# Reading an antibody interface on FdhD

The starting design is an antibody Fv set against FdhD, a formate dehydrogenase accessory sulfurtransferase from Vibrionaceae.

Target: TFKLIGFINQHQLSGGAVLVTSRASFEMVQKVASAGVEILFAISSATKMAVDLAERLNVTLVGHCRHGRADAYSHSERIVGML

Starting design: VH: EVQLVESGGGLIQPGGSLRLSCVVSGFTSRYSNFSWIRQAPGKGLEWVSVIRHDGSTYYADSVKGRFTISRDSSQNTLYLQMNSLRAEDTAVYYCARAYGDDYAWGQGTLVTVSS VL: DIQMTQSPSPLSASVGDRVTITCQASQDVGDDLNWYQQKPGKAPKLLIHDATNLQAGVPSRFSGSGSGTDFTFTISSLQPEDIATYYCQQSDEYPYTFGGGTKVEIK

Modelled complex:
Amino acid sequence: TFKLIGFINQHQLSGGAVLVTSRASFEMVQKVASAGVEILFAISSATKMAVDLAERLNVTLVGHCRHGRADAYSHSERIVGML
Amino acid sequence: EVQLVESGGGLIQPGGSLRLSCVVSGFTSRYSNFSWIRQAPGKGLEWVSVIRHDGSTYYADSVKGRFTISRDSSQNTLYLQMNSLRAEDTAVYYCARAYGDDYAWGQGTLVTVSS
Amino acid sequence: DIQMTQSPSPLSASVGDRVTITCQASQDVGDDLNWYQQKPGKAPKLLIHDATNLQAGVPSRFSGSGSGTDFTFTISSLQPEDIATYYCQQSDEYPYTFGGGTKVEIK
Repeated sequence: TFKLIGFINQHQLSGGAVLVTSRASFEMVQKVASAGVEILFAISSATKMAVDLAERLNVTLVGHCRHGRADAYSHSERIVGML
Repeated sequence: EVQLVESGGGLIQPGGSLRLSCVVSGFTSRYSNFSWIRQAPGKGLEWVSVIRHDGSTYYADSVKGRFTISRDSSQNTLYLQMNSLRAEDTAVYYCARAYGDDYAWGQGTLVTVSS
Repeated sequence: DIQMTQSPSPLSASVGDRVTITCQASQDVGDDLNWYQQKPGKAPKLLIHDATNLQAGVPSRFSGSGSGTDFTFTISSLQPEDIATYYCQQSDEYPYTFGGGTKVEIK
């Protein structure tokens, strides 16, 4: 489910959000950031390289998004209600 | 390279208190989550507690109300305060750190609760 | 709490054998399933995270598969240094429970 998406702090969101059904990779973070997207949700995990890049590029990266749970990996201020 | 070193284990009587420390060295992101896992002698692994990067904490039912996980970010130290200790708390206690797909464990510290 | 059931336990095999360990969760955990190796006297070492993903530096003879409730850990060709106890762990919801372990021994 996308329960976490319902907790996005709209005052901090100007470029939108993307959900992927795979691991969050370095390349995915690059593409998302290039598109001006501020939040990337992944149902599965994220690589360390993706997390490091997301932090540098000011992208909120969230993994393991299911069962009402999510793991924030960077810039968590854009999302509320993290478990 | 992240390294974790536990300390503070020892022999204590039932009902006593003990504080474990886990010193974290090397690079660690503020988005790291830290856990305690324990293993009773000759037994399997048991998850005990986590402190998440946002400060939220979670505990196994067997330790709720008795154990408190905390973190001193200025000294890169994770703590486990253990109160009202019972014989079944006897175990090697490991601290562990998760950051993305990067996981690291310490080598453990032994806690023995015996009369 | 999610209960994790491992089998077989224990397991004896010869060097070169294919070794298969299974893990069953009491509810759907997606792919949030980890496999650990623990050698006597040592801390556990994560080999596989999220059911199928090998940690850096882990030999390719180790693999994992499955999703939902049924998971498999495989050593394609058992080596002497693989003598250890192997644990599955779900990381879907707290508490992150472990299986009971499978001790792998060489015949």

Numbering is sequential along each chain. Binder residues carry HC (heavy chain) or LC (light chain); unprefixed residues are the target's. HC CDR3 lies along A46 to D52, HC CDR1 and CDR2 meet A70 to S76, and the light chain faces R23, S45 and H64 to R69.

All structures and binding effects here are computed, not measured. Each candidate is compared with the parent sequence, the best design so far.

## HC CDR3 and LC CDR1

HC D101 forms a salt bridge with R23, rests on T47 and hydrogen-bonds to the backbone of A46 and K48. Does HC D101N impair binding?

Result: Yes, predicted binding is impaired. No reliable pose emerges. Asparagine is similar in size but neutral, so the charge may matter.

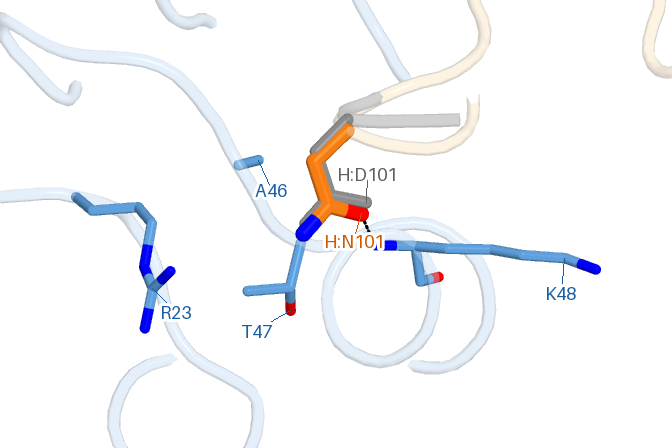
HC D101N near R23, A46, T47 and K48, with the old side chain gray, the new one orange and target residues blue. Only one of the repeated predictions is pictured each time, with dashes for its possible hydrogen bonds; the description keeps to bonds found in a majority of the models.

LC V29 only grazes R66. Does LC V29I bring about stronger binding?

Result: No; predicted binding roughly matches the parent's, and the parent stays. Isoleucine likewise just brushes R66.

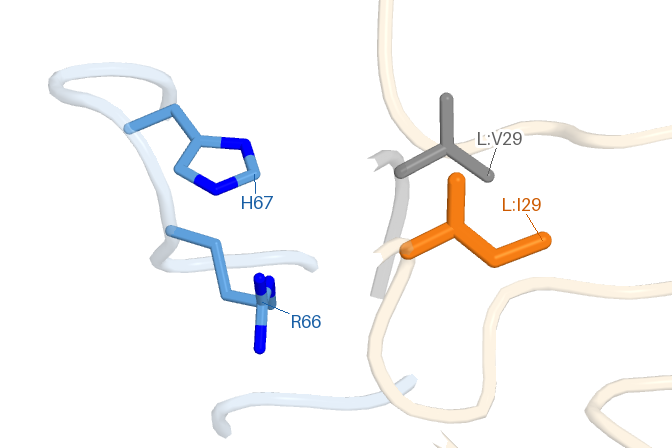
LC V29I near R66 and H67.

How would you characterise the impact of HC D101K, which reverses the charge facing R23?

Result: The modelled bound state is destabilised, with no dependable pose. A long cation probably fits poorly between R23 and K48.

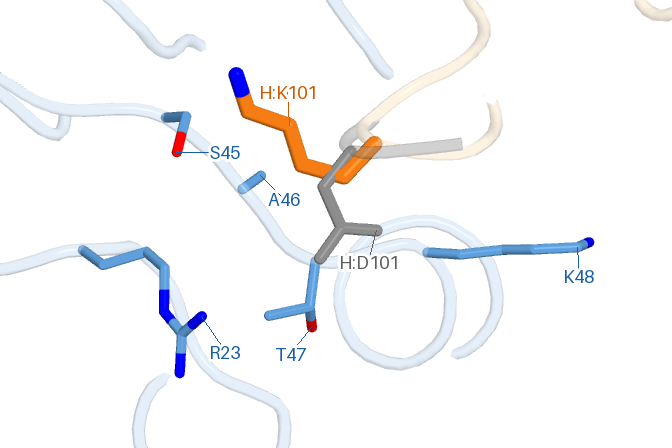
HC D101K near R23 and S45 to K48.

## The light chain at R23 and R66

LC N53 lies against R23 and hydrogen-bonds to it. Judge the LC N53Y variant: does binding drop?

Result: No, predicted binding climbs, and this becomes the parent. Tyrosine packs on R23 and bonds to its backbone; the ring plausibly gives arginine a broader resting surface.

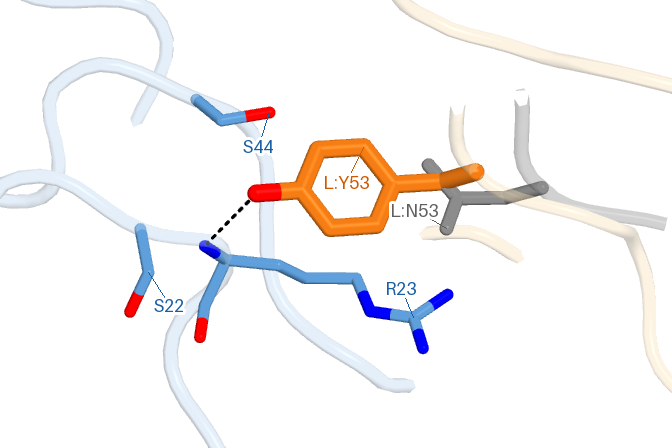
LC N53Y near S22, R23 and S44.

LC G30 makes no lasting contact, while LC D32 pairs with R66. Does LC G30D + D32Y impair binding?

Result: No, it improves predicted binding, and both substitutions are kept. LC D30 takes over the salt bridge, while LC Y32 packs on H64 and R66 and bonds to the backbone of I43 and R66. Relocating the charge while adding a ring may explain the gain, which belongs to the pair.

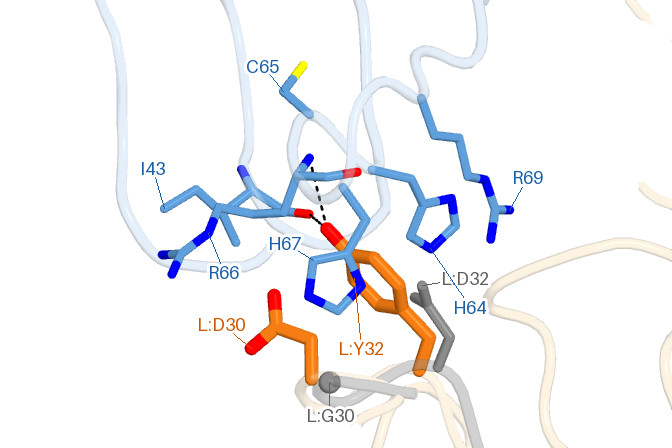
LC G30D + D32Y near I43, H64 and R66.

Framework residue LC H49 leans on R23 and hydrogen-bonds to R23 and S45; the LC S91 backbone bonds to R69. Does LC H49Y + S91N bring about stronger binding?

Result: Yes, stronger binding is predicted, and both join the parent. LC Y49 keeps the R23 contacts and packs on S45, while LC N91 retains the backbone bond. Extra packing may help, though neither substitution is isolated. The gain comes despite losing the bond from LC D50 to the S45 side chain and the salt bridge from HC D101 to R23.

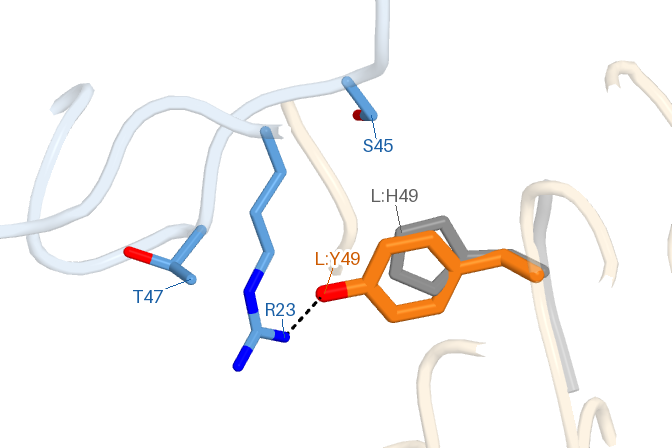
LC H49Y near R23, S45 and T47.

## HC CDR3 and the H64 to R69 loop

HC D101 now sits on A46 and T47, still bonded to the target's backbone; LC D92 bonds to H67 and R69. How would you characterise the impact of HC D101G + LC D92N?

Result: The modelled bound state is greatly destabilised. Glycine makes only main-chain bonds, to S45 and A46, asparagine scarcely reaches R69, and HC Y99 loses K48 and D52. Either lost aspartate could be responsible.

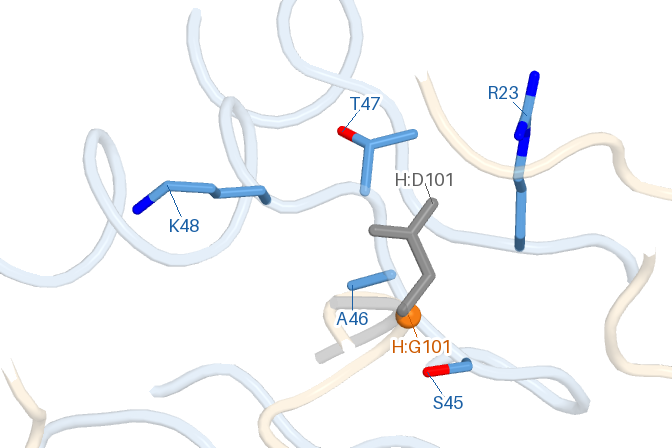
HC D101G near R23 and S45 to K48.

HC Y99 packs on K48 and V51 and bonds to D52; LC Y32 spans I43, H64 and R66. Judge the HC Y99N + LC Y32E variant: does binding drop?

Result: Yes, predicted binding drops sharply. Asparagine merely skims V51 and Y73. Glutamate touches H64 and pairs with R66, but apparently this cannot offset losing two rings.

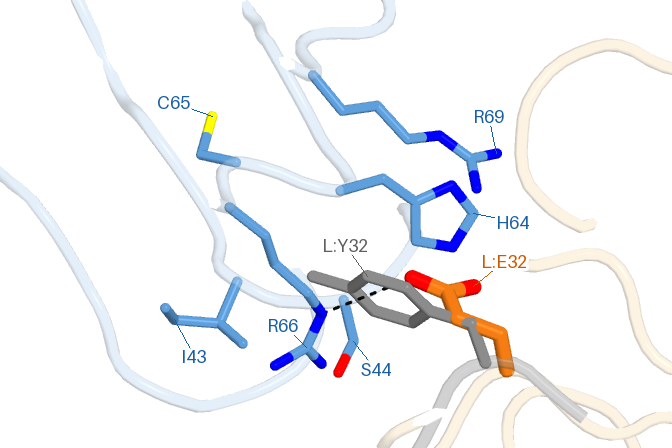
LC Y32E near I43, H64 and R66.

HC G100 lightly touches S45, A46, V51 and Y73. Does HC G100K + LC Y32P, which also replaces the ring on H64 and R66, impair binding?

Result: Yes, predicted binding is severely impaired. Lysine packs on K48, V51 and Y73 while HC Y99 loses its hold, suggesting competition for space. Proline keeps only the R66 contact.

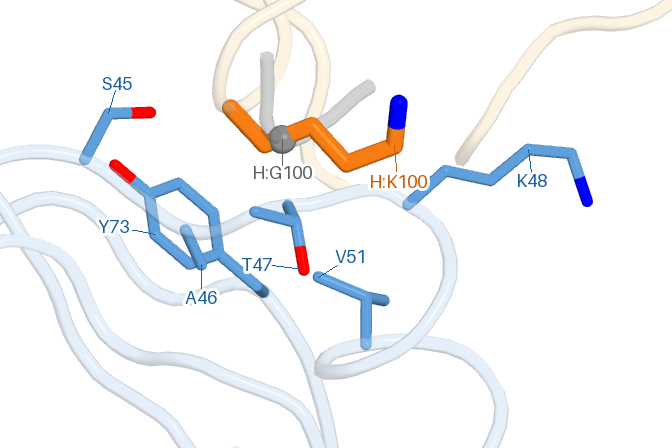
HC G100K near K48, V51 and Y73.

Does HC Y99W + D101G, changing both residues that grip A46 to D52, bring about stronger binding?

Result: No, predicted binding weakens greatly. Tryptophan covers V51, D52, E55 and Y73 but lacks the D52 hydrogen bond, and glycine gives up T47 and K48. Broader coverage seemingly cannot replace these specific contacts, though the blame cannot be divided.

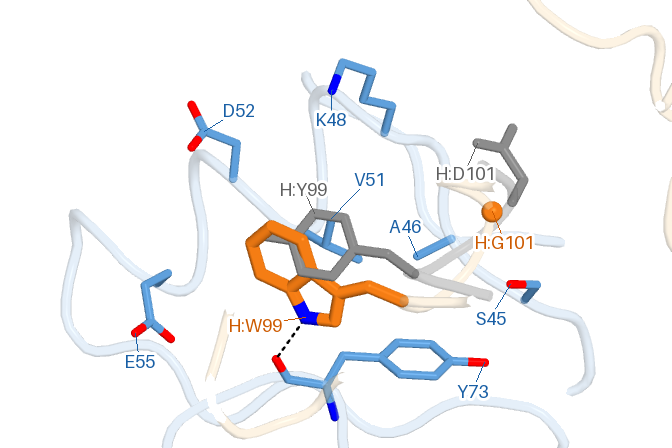
HC Y99W + D101G near A46, K48, V51, D52, E55 and Y73.

How would you characterise the impact of LC Y32Q alone, replacing the tyrosine that links I43, H64 and R66?

Result: The modelled bound state is strongly destabilised. Glutamine packs on and bonds to H64 but misses I43 and R66. This single substitution suggests that tyrosine's reach across the site matters.

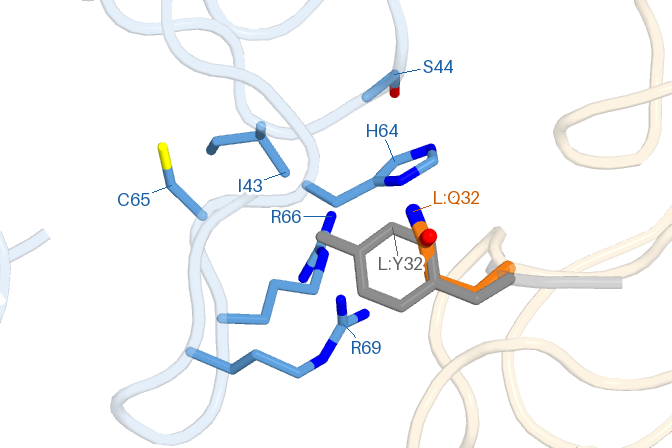
LC Y32Q near I43, H64 and R66.

## The CDR1 and CDR3 loops of both chains

HC Y31 packs on Y73, S74 and S76 and bonds to H75 and S76. Judge HC Y31Q + LC Y32R, which also replaces the tyrosine on H64 and R66: does binding drop?

Result: Yes, predicted binding falls steeply. Glutamine retains only packing on Y73 and S74. Arginine reaches I43 and H64 but not R66, whose like charge may repel it. Either change could contribute.

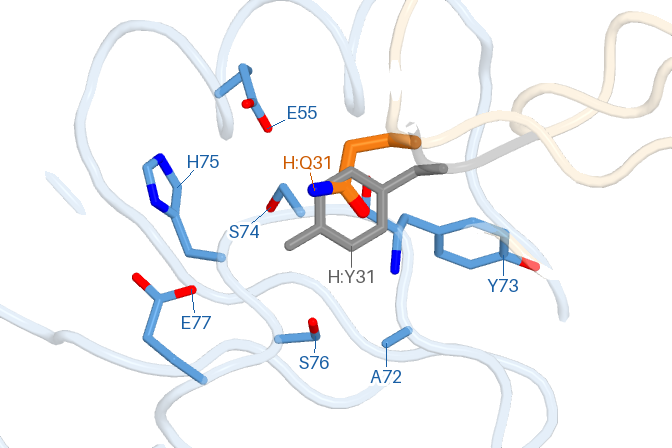
HC Y31Q near Y73 to S76.

HC D101 nestles against A46 to K48, while LC L54 hardly meets R23. Does HC D101E + LC L54F impair binding?

Result: Yes, predicted binding suffers badly. Glutamate keeps aspartate's contacts and restores the R23 salt bridge, yet HC Y99 loses K48 and D52. Phenylalanine remains peripheral. The longer acid may shift the loop, although it is not tested alone.

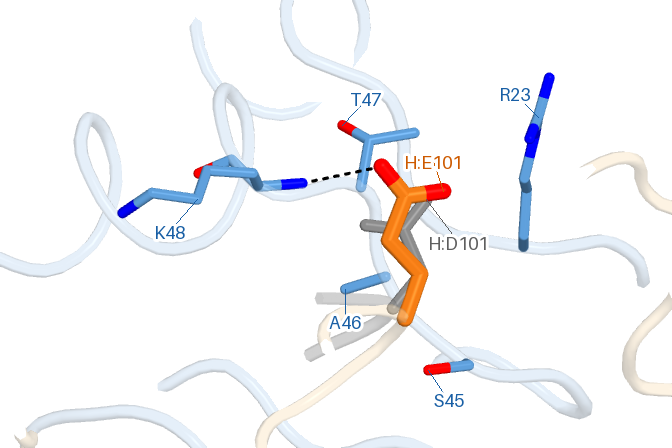
HC D101E near R23 and S45 to K48.

Does LC Y32V, putting a small hydrophobic group where tyrosine meets I43, H64 and R66, bring about stronger binding?

Result: No, predicted binding weakens. Valine touches only H64, and LC D92 loses H67. Valine probably cannot span the site, though the contacts do not explain why it costs less than glutamine.

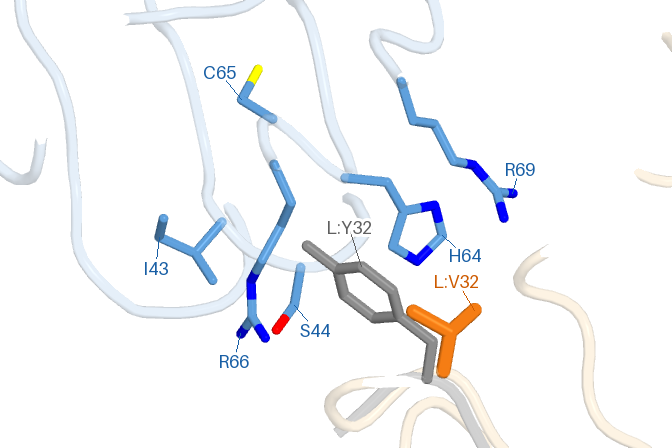
LC Y32V near I43, H64 and R66.

HC G100 makes only glancing contacts, beside HC D101 on A46 to K48. How would you characterise the impact of HC G100L + D101S?

Result: The modelled bound state is heavily destabilised. Leucine packs on V51 and Y73, serine finds no stable partner, and HC Y99 loses its contacts. As with lysine, bulk at HC 100 may displace the tyrosine, but the missing aspartate could also be responsible.

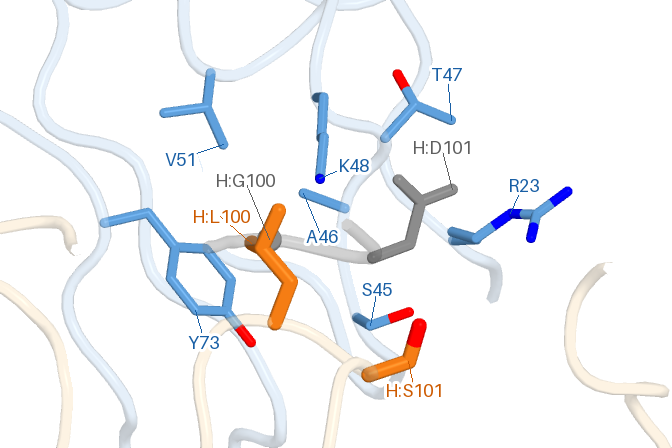
HC G100L + D101S near A46 to K48, V51 and Y73.

LC Y96 hydrogen-bonds to R69. Judge the LC Y96F variant: does binding drop?

Result: No, predicted binding holds about steady, and the parent is retained. Phenylalanine packs on R69, suggesting that the hydroxyl is dispensable.

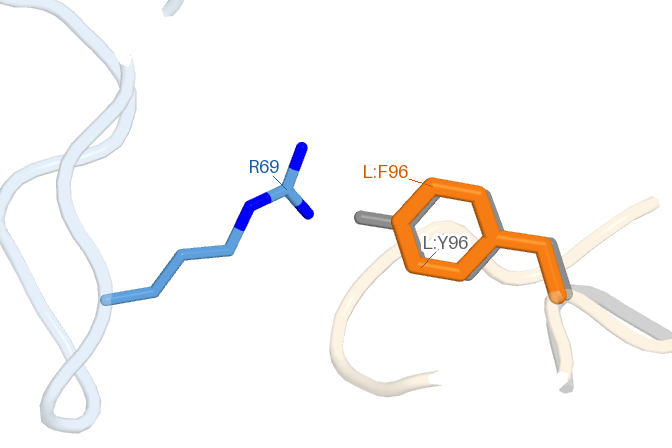
LC Y96F near R69.

## What FdhD asks of a binder

The best design carries LC G30D + D32Y + H49Y + N53Y + S91N with the original heavy chain, and is predicted to bind far better than the start.

Final design: VH: EVQLVESGGGLIQPGGSLRLSCVVSGFTSRYSNFSWIRQAPGKGLEWVSVIRHDGSTYYADSVKGRFTISRDSSQNTLYLQMNSLRAEDTAVYYCARAYGDDYAWGQGTLVTVSS VL: DIQMTQSPSPLSASVGDRVTITCQASQDVDDYLNWYQQKPGKAPKLLIYDATYLQAGVPSRFSGSGSGTDFTFTISSLQPEDIATYYCQQNDEYPYTFGGGTKVEIK

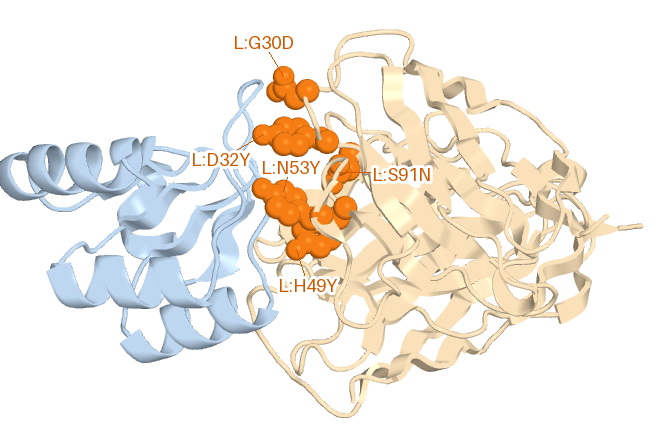
The whole final complex, with the target pale blue, the binder pale orange and side chains that differ from the start as orange spheres.

The predictions favor aromatic rings and well-placed acids against this arginine-rich surface: tyrosines at LC 49 and 53 on R23, tyrosine at LC 32 across I43, H64 and R66, and aspartate at LC 30 beside R66. They favor keeping LC D92 at H67, HC Y31 along Y73 to S76, and HC Y99, G100 and D101 against A46 to D52, though among these only HC D101 is tested alone. LC 29 accepts valine or isoleucine, and LC 96 tyrosine or phenylalanine.

They disfavor replacing HC D101 or LC Y32, adding bulk at HC 100, and gaining a salt bridge at the expense of neighbouring packing and hydrogen bonds.